# An antibody Fv against a bacterial HTH hxlR-type domain-containing protein

Target, an HTH hxlR-type domain-containing protein: MSTRSAKAGPNPYKDGINAAIDLFHRRWTMRILWELRSGPVNFRALQTACAEVSSSVLNVRLAELREARLVEHASGEGYSLTRWGQELLAAMEPLVLWAGRWQKSQRKP

Starting Fv: VH: QVQLQQWGAGLLKPSETLSLTCAVYGGSLRGYGWSWIRQPPGKGLEWIGEILNLLIINYNPSLKSRVTMSVDTSKNQFSLKVSSVTAADTAVYFCARYDLRIFALDVWGKGTTVTVSS VL: QSVLTQPPSASGTPGQRVSISCSGSSSDFAYEFVWWYQQLPGTAPKLLIFLNDERPSGVPDRFSGSKSGTSASLAISGLRSEDEADYYCAAAMSRQPAIVFGTGTKVTVL

Here is the predicted structure of the unmutated complex.
């Protein structure tokens, strides 16, 4: 529980987008979400799909995603997206498509 | 604005496969979720499954073994199949759109009555 | 399975206020938005409330929603005969992803 001054009151849209950026800018975060799109994946399979990322890095990324309620883990099944994680992938698609077109436009002929 | 039109066979015998189709007019399939919901006579609403953004499919766990949903992007349609039907599958079936921006099913088809003979 | 429990019925006379509760069996419901439907006999459900307390364009402001923890409520003020219908809450549950509808409440206008 926190007490805030009137000048520093919460701005849920600013806080939300900043929290999302803080999460997504880390290497492997978006790749992990993508690799989980079709159902549960165990740790080793996910590590392979992420270009043999170290176990230490993968553990940290998964912990961050679980804390954010975007990923969950079930013993015997592995890692999967929560519905919040699934909606995030859907929400990101226009940005992904826009970014691809934007990068293409920045290339010299 | 966006309208959903649905159709499919309304009378089935036990063990047959239910097949329903929903066409989307005035909007795109991409960027939304697409659900099937059913309502047995005199009973409440039961969610069957969804396709989110043409990418992710979720099914009601109680029906998962018998349900398949699919999309035909060229016709702007999505479909439901329920295998091995019994009298318990008798219901009105609705298709509906899920809008990720409001976190709700906001546009519904008019419903298709399906009766499975006993 | 997550269950959203509603009273089976509620009633009032024209002009009264009627409230319908929606209680989630899972603590996960505390983290989810609730939405509400009106279903007139023989028709598809119509969205009344989304994001706990927002109204779509065209829904009268006498319909209001609220949510606290695992409990939500729909209120109908200024009850009218045309409000006689079935009402359902709903939510998208994040773990074991699913959309869940409430058990439904029949509102009768006396």
């Amino acid at each position: 529980m926190s007490t805030r001054s009137a000048k520093a009151g919460p701005n849920p849209y600013k806080d939300g987008i900043n929290a999302a950026i803080d999460l997504f800018h880390r290497r492997w975060t978006m790749r992990i979400l993508w690799e989980l799109r079709s159902g549960p994946v165990n740790f080793r399979a996910l590590q392979t799909a992420c270009a043999e990322v170290s176990s230490s890095v993968l553990n940290v990324r998964l912990a961050e995603l679980r804390e954010a309620r975007l990923v969950e883990h079930a013993s015997g099944e592995g890692y999967s997206l929560t519905r919040w994680g699934q909606e995030l992938l859907a929400a990101m698609e226009p940005l992904v498509l826009w970014a691809g077109r934007w990068q293409k436009s920045q290339r010299k002929p | 604005q966006v309208q959903l039109q649905q159709w499919g066979a309304g009378l089935l015998k036990p063990s047959e496969t239910l097949s329903l189709t929903c066409a989307v007019y005035g909007g795109s399939l991409r960027g939304y979720g697409w659900s099937w919901i059913r309502q047995p006579p005199g009973k409440g609403l039961e969610w069957i499954g969804e396709i989110l953004n043409l990418l992710i499919i979720n099914y009601n766990p109680s029906l998962k073994s018998r349900v398949t949903m699919s999309v035909d992007t060229s016709k702007n349609q999505f479909s439901l199949k329920v295998s091995s039907v019994t009298a318990a599958d008798t219901a009105v079936y609705f298709c509906a759109r899920y809008d990720l921006r409001i976190f709700a099913l906001d546009v519904w088809g008019k419903g298709t009555t399906v009766t499975v003979s006993s | 399975q997550s269950v959203l429990t509603q009273p089976p019925s509620a009633s009032g006379t024209p002009g009264q206020r009627v409230s319908i509760s929606c209680s989630g069996s899972s603590s996960d419901f505390a983290y989810e938005f609730v939405w509400w439907y009106q279903q007139l006999p023989g028709t598809a459900p119509k969205l009344l409330i989304f994001l706990n307390d927002e109204r779509p364009s065209g829904v009268p402001d006498r319909f209001s929603g609220s949510k606290s923890g695992t409990s939500a409520s729909l209120a109908i003020s200024g009850l009218r005969s045309e409000d006689e219908a079935d009402y359902y809450c709903a939510a998208a549950m994040s773990r074991q992803p699913a959309i869940v509808f409430g058990t439904g409440t029949k509102v009768t206008v006396l």

Every structure and outcome described here was computed rather than measured.

## Around Arg69 and Trp84

The first variant, L:Tyr31Asn, scored below the starting design. (H: and L: mark the antibody's heavy and light chains, each numbered sequentially; unprefixed residues are the target's.) Asparagine still lay against Arg69, as tyrosine had, but Arg69 lost its salt bridge to L:Asp28 and was no longer near L:Arg95. The ring may have helped position the target's flexible arginine.

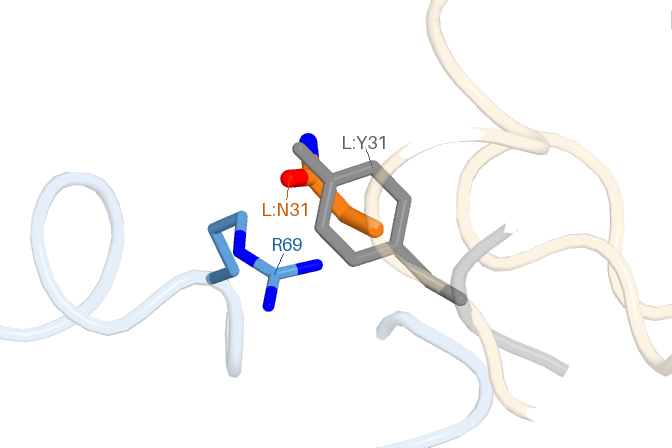
L:Tyr31Asn beside Arg69, with the old side chain in gray, the new in orange and the target in blue. The close-ups each come from a single predicted structure, whose polar contacts are dashed; a bond that most other predictions lack is treated as absent in the text.

H:Phe103Trp was predicted to diminish binding. Phenylalanine had rested against Trp84 and Glu87 on a target helix; tryptophan kept the first contact and exchanged the second for a hydrogen bond to Glu87. Perhaps the larger ring fitted too awkwardly for that bond to compensate.

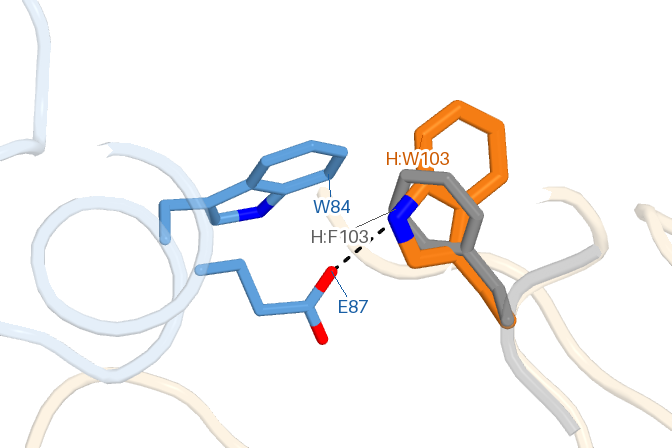
H:Phe103Trp with target Trp84 and Glu87.

L:Ser94Gly was computed to be unfavorable. This CDR-L3 serine had hydrogen-bonded to Thr82 and the backbone of Arg83 and Trp84, including a bond between its own main chain and that of Arg83. Glycine made none of these and only grazed Glu72. The bond from H:Tyr98 to Arg83 also disappeared, suggesting that the serine helped register both chains on the target.

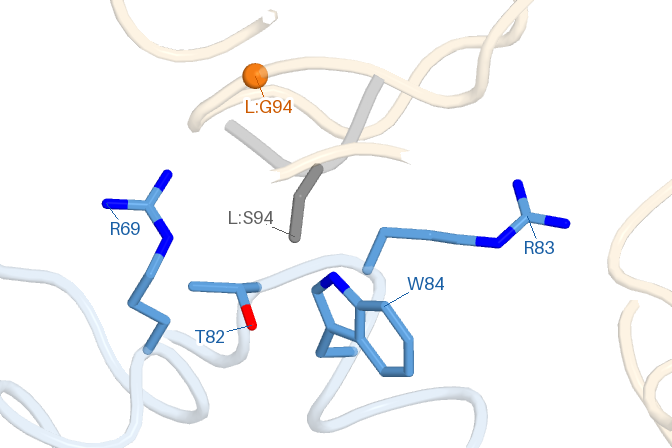
L:Ser94Gly with target Arg69, Thr82, Arg83 and Trp84.

H:Leu100Asp + L:Tyr31Met + L:Arg95Tyr scored far below the starting design, which remained the current lead. The original residues had contacted Glu87 and Ala90, Arg69, and Glu72, respectively, but the variant could not be placed reliably. An aspartate near Glu87 might be repelled, although no single replacement could be blamed.

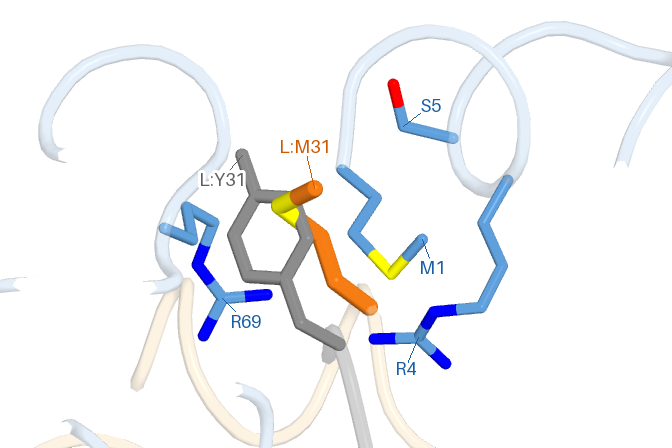
L:Tyr31Met with target Met1, Arg4, Ser5 and Arg69.

## CDR-H2 along the target helix

H:Leu55Gln was predicted to boost binding, and this variant became the current lead. Leucine had made hydrophobic contact with Trp34 and Leu89, whereas glutamine hydrogen-bonded to Glu93. An amide is a natural donor to a carboxylate, and that pairing apparently suited the position better.

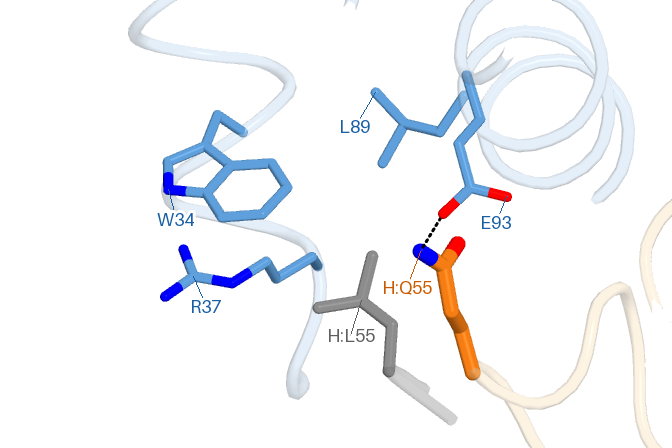
H:Leu55Gln with target Trp34, Arg37, Leu89 and Glu93.

Added to that lead, H:Leu52Tyr + H:Arg101Lys + L:Phe50Asp was expected to hurt badly. No dependable binding arrangement emerged. Of the original residues, only H:Leu52 had consistently touched the target, at Arg83. Tyrosine may have crowded that site, but indirect effects from the other two replacements were also possible.

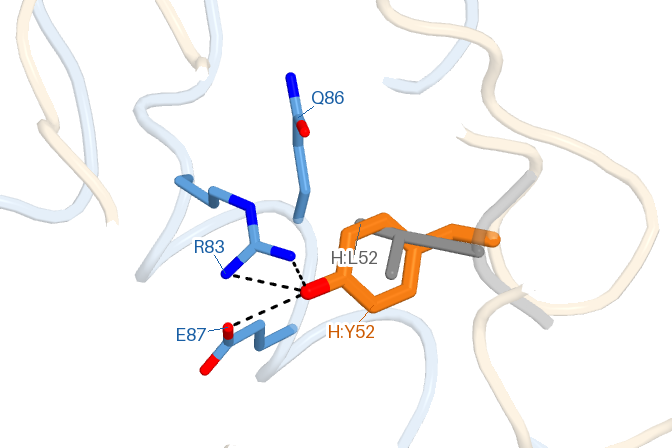
H:Leu52Tyr with target Arg83, Gln86 and Glu87.

H:Ile56Trp + L:Phe50Tyr + L:Ser94Tyr was predicted to be tolerated, scoring about level with the current lead, and was not carried forward. Where isoleucine had touched Gln86, H:Trp56 also reached Arg37, Leu81 and Leu89 and bonded to the Arg37 backbone. L:Tyr94 kept the main-chain bond to Arg83, trading serine's other bonds for packing against Arg69, Thr82 and Trp84. L:Tyr50, like its predecessor, made no lasting contact.

Elsewhere, H:Leu52 shifted from Arg83 to Glu87 and the light chain gained some packing, while H:Gln55 lost Glu93 and H:Phe103 lost Trp84. These gains and losses may have cancelled.

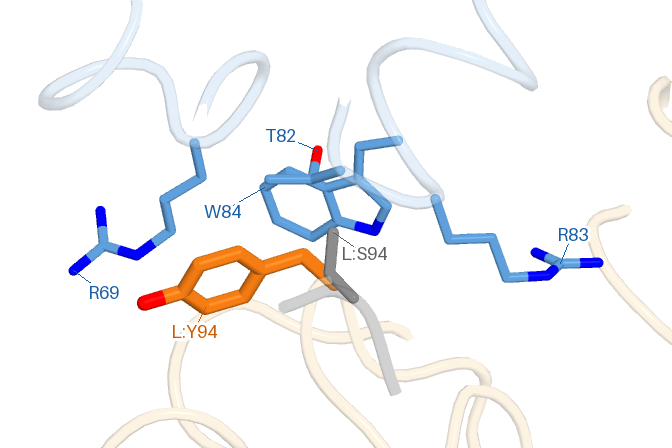
L:Ser94Tyr with target Arg69, Thr82, Arg83 and Trp84.

## The light-chain loops and the Glu93 flank

L:Arg95Gly was computed to be strongly unfavorable. In the current lead, this arginine lay against Glu72, on a target strand, and formed a salt bridge with it. With glycine, the complex could not be modelled convincingly, plausibly because the charge pair was gone and CDR-L3 was looser.

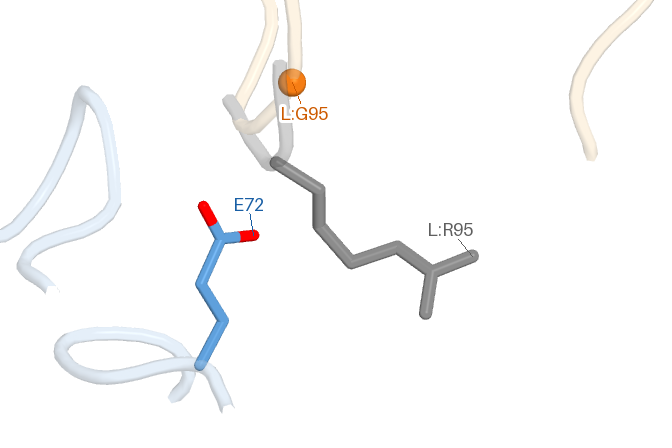
L:Arg95Gly with target Glu72.

H:Gln55Gly scored below the current lead. The hydrogen bond to Glu93 vanished and no stable contact replaced it. Glutamine's advantage therefore seemed to come from something its side chain supplied.

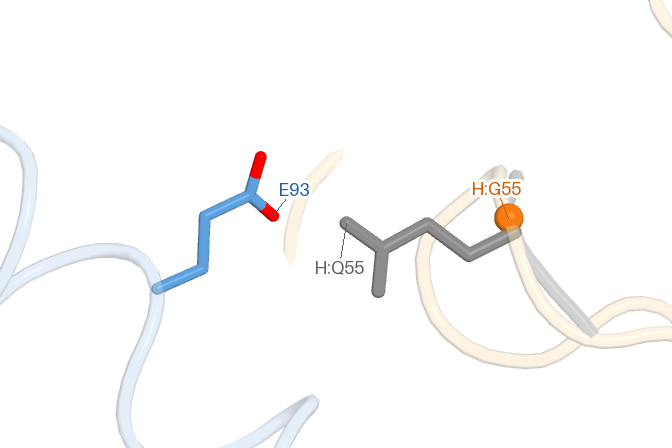
H:Gln55Gly with target Glu93.

L:Ser94Pro was predicted to be severely damaging. Proline touched Thr82 but made none of serine's hydrogen bonds. Arg83 also lost its bond to H:Tyr98 and its contact with L:Pro97, and L:Arg95 no longer rested against Glu72. Proline has no backbone NH to donate. Since glycine also lost the main-chain bond to Arg83, while the tolerated tyrosine variant kept it, that bond was probably the important one.

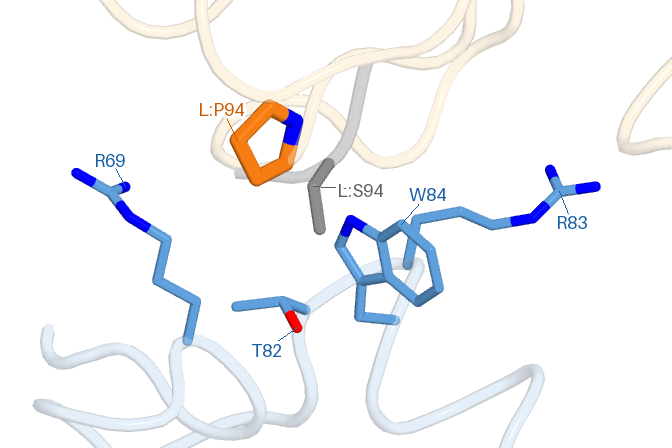
L:Ser94Pro with target Arg69, Thr82, Arg83 and Trp84.

With L:Tyr31Leu, predicted binding diminished sharply. Leucine still met Arg69, and the only contact lost was between H:Leu52 and Arg83, which hardly explained so large a drop. Taken with the asparagine result, it hinted that merely touching Arg69 was no substitute for tyrosine's ring.

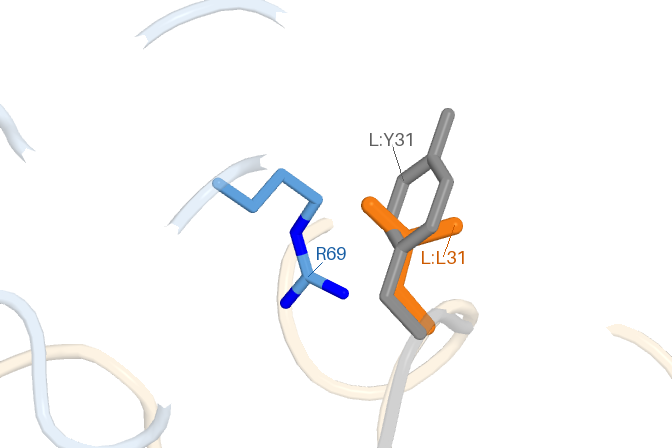
L:Tyr31Leu with target Arg69.

H:Asn53Ser + L:Arg55Lys + L:Ala98Gly scored far below the current lead and gave no trustworthy model of the complex. H:Asn53 had sat against Ala90 and bonded to Glu93, L:Ala98 had only brushed Arg83, and L:Arg55 had no regular target partner. Serine may have been too short to reach Glu93, though its effect was not isolated.

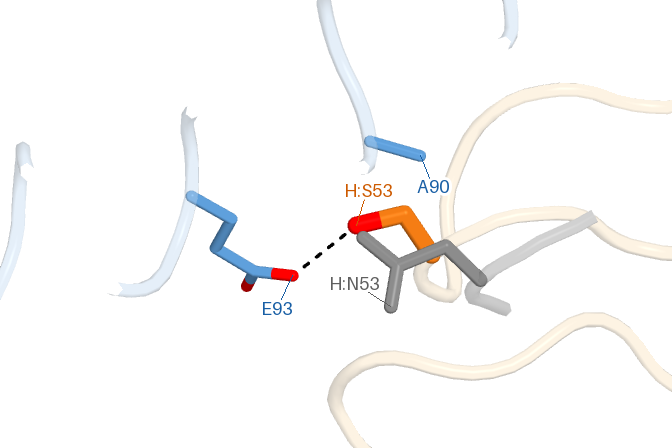
H:Asn53Ser with target Ala90 and Glu93.

The single replacement H:Asn53Tyr was expected to hurt. Tyrosine stayed against Ala90 but lost the Glu93 bond, and H:Leu100 lost its own contact with Ala90. A compact amide seemed better matched to this face of the helix than a bulky ring.

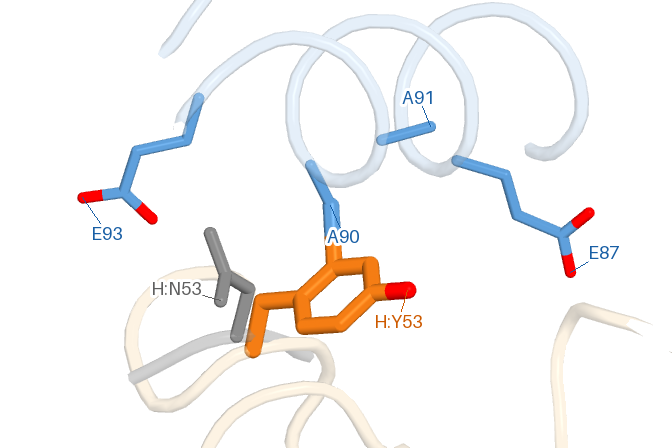
H:Asn53Tyr with target Glu87, Ala90, Ala91 and Glu93.

## Around Arg83 and Gln86

H:Glu50Arg + H:Tyr98Ala + L:Arg95Lys was computed to be highly unfavorable, leaving the antibody's placement uncertain. It removed the H:Glu50 salt bridge to Arg83 and the tyrosine that had bonded to and lain against both Arg83 and Glu87, while shortening the partner of Glu72. Setting an arginine opposite Arg83 probably added repulsion, but the contributions could not be separated.

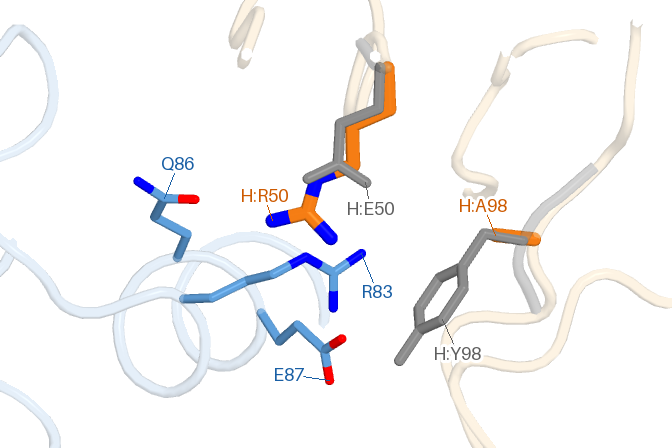
H:Tyr98Ala + H:Glu50Arg laid onto the earlier design's pose, with target Arg83, Gln86 and Glu87.

H:Ile56Ser + H:Phe103Ser + L:Pro97Leu was predicted to be advantageous and, with H:Gln55 retained, became the current lead. H:Ser56 still contacted Gln86, while H:Ser103 only skimmed Trp84 and Glu87. L:Leu97 kept proline's contact with Arg83 and added Thr82. Nearby, L:Ser94 gained packing against Trp84, and H:Leu52 moved from Arg83 to Glu87. Smaller heavy-chain side chains may have let CDR-L3 settle more closely, but the credit belonged to the combination.

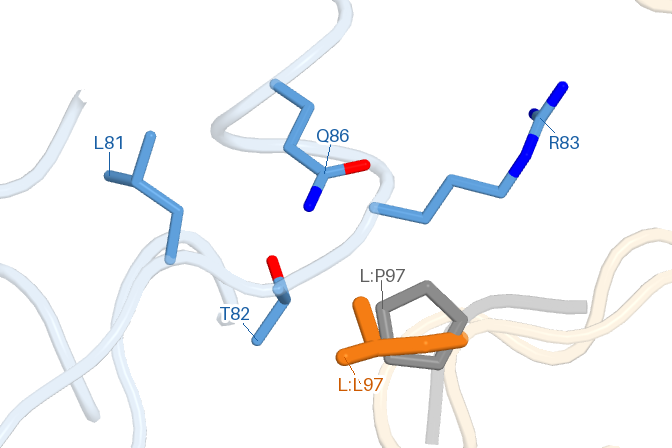
L:Pro97Leu with target Leu81, Thr82, Arg83 and Gln86.

H:Glu50Ala + H:Asn58Glu + L:Glu32Ile scored far below this new lead. The original residues had supplied the Arg83 salt bridge and hydrogen bonds to Gln86 and Trp84, respectively, and without them no credible complex was predicted. Disturbing several polar contacts at once was the likely cause.

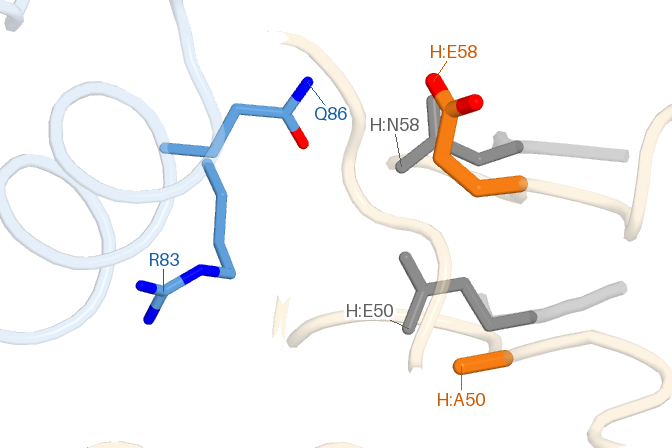
H:Asn58Glu + H:Glu50Ala with target Arg83 and Gln86.

## The interface as a whole

The best design carried H:Leu55Gln + H:Ile56Ser + H:Phe103Ser + L:Pro97Leu. It scored far above the start, with an interface predicted at moderate confidence.

Its sequence: VH: QVQLQQWGAGLLKPSETLSLTCAVYGGSLRGYGWSWIRQPPGKGLEWIGEILNLQSINYNPSLKSRVTMSVDTSKNQFSLKVSSVTAADTAVYFCARYDLRISALDVWGKGTTVTVSS VL: QSVLTQPPSASGTPGQRVSISCSGSSSDFAYEFVWWYQQLPGTAPKLLIFLNDERPSGVPDRFSGSKSGTSASLAISGLRSEDEADYYCAAAMSRQLAIVFGTGTKVTVL

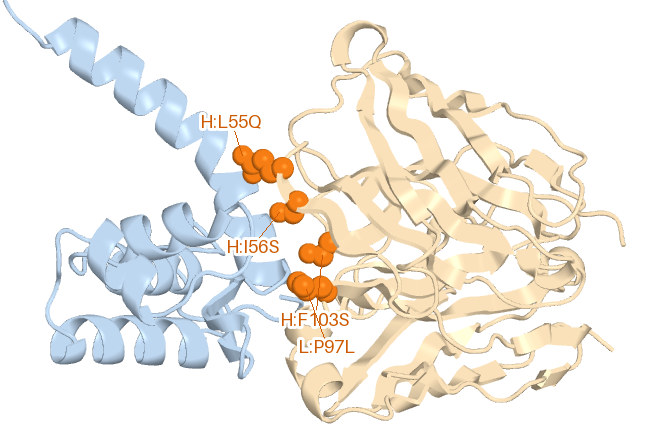
The final complex, with the target pale blue, the binder pale orange and the side chains that differ from the start as orange spheres.

The predictions favored a binder that surrounded Arg83 and followed its helix: an acid at H:50, a tyrosine at H:98 bridging Arg83 and Glu87, leucines at H:52 and H:100, and a residue at L:94 that preserved the main-chain bond to Arg83. H:Asn58 bonded to Gln86, while L:Glu32 and L:Phe33 held Trp84. Of these positions, only L:94 was tested alone.

On the flanks, the models preferred tyrosine at L:31 beside the L:Asp28 salt bridge to Arg69, arginine at L:95 for Glu72, and amides at H:53 and H:55 near Glu93, which also paired with H:Arg30. The H:Gln55 bond, however, was not among the final design's contacts. Serines at H:56 and H:103 with leucine at L:97 were favored as a set.

The predictions argued against glycine at H:55, L:94 or L:95, proline at L:94, asparagine or leucine at L:31, tyrosine at H:53, tryptophan at H:103, and combinations that deprived Arg83 of its acidic partner.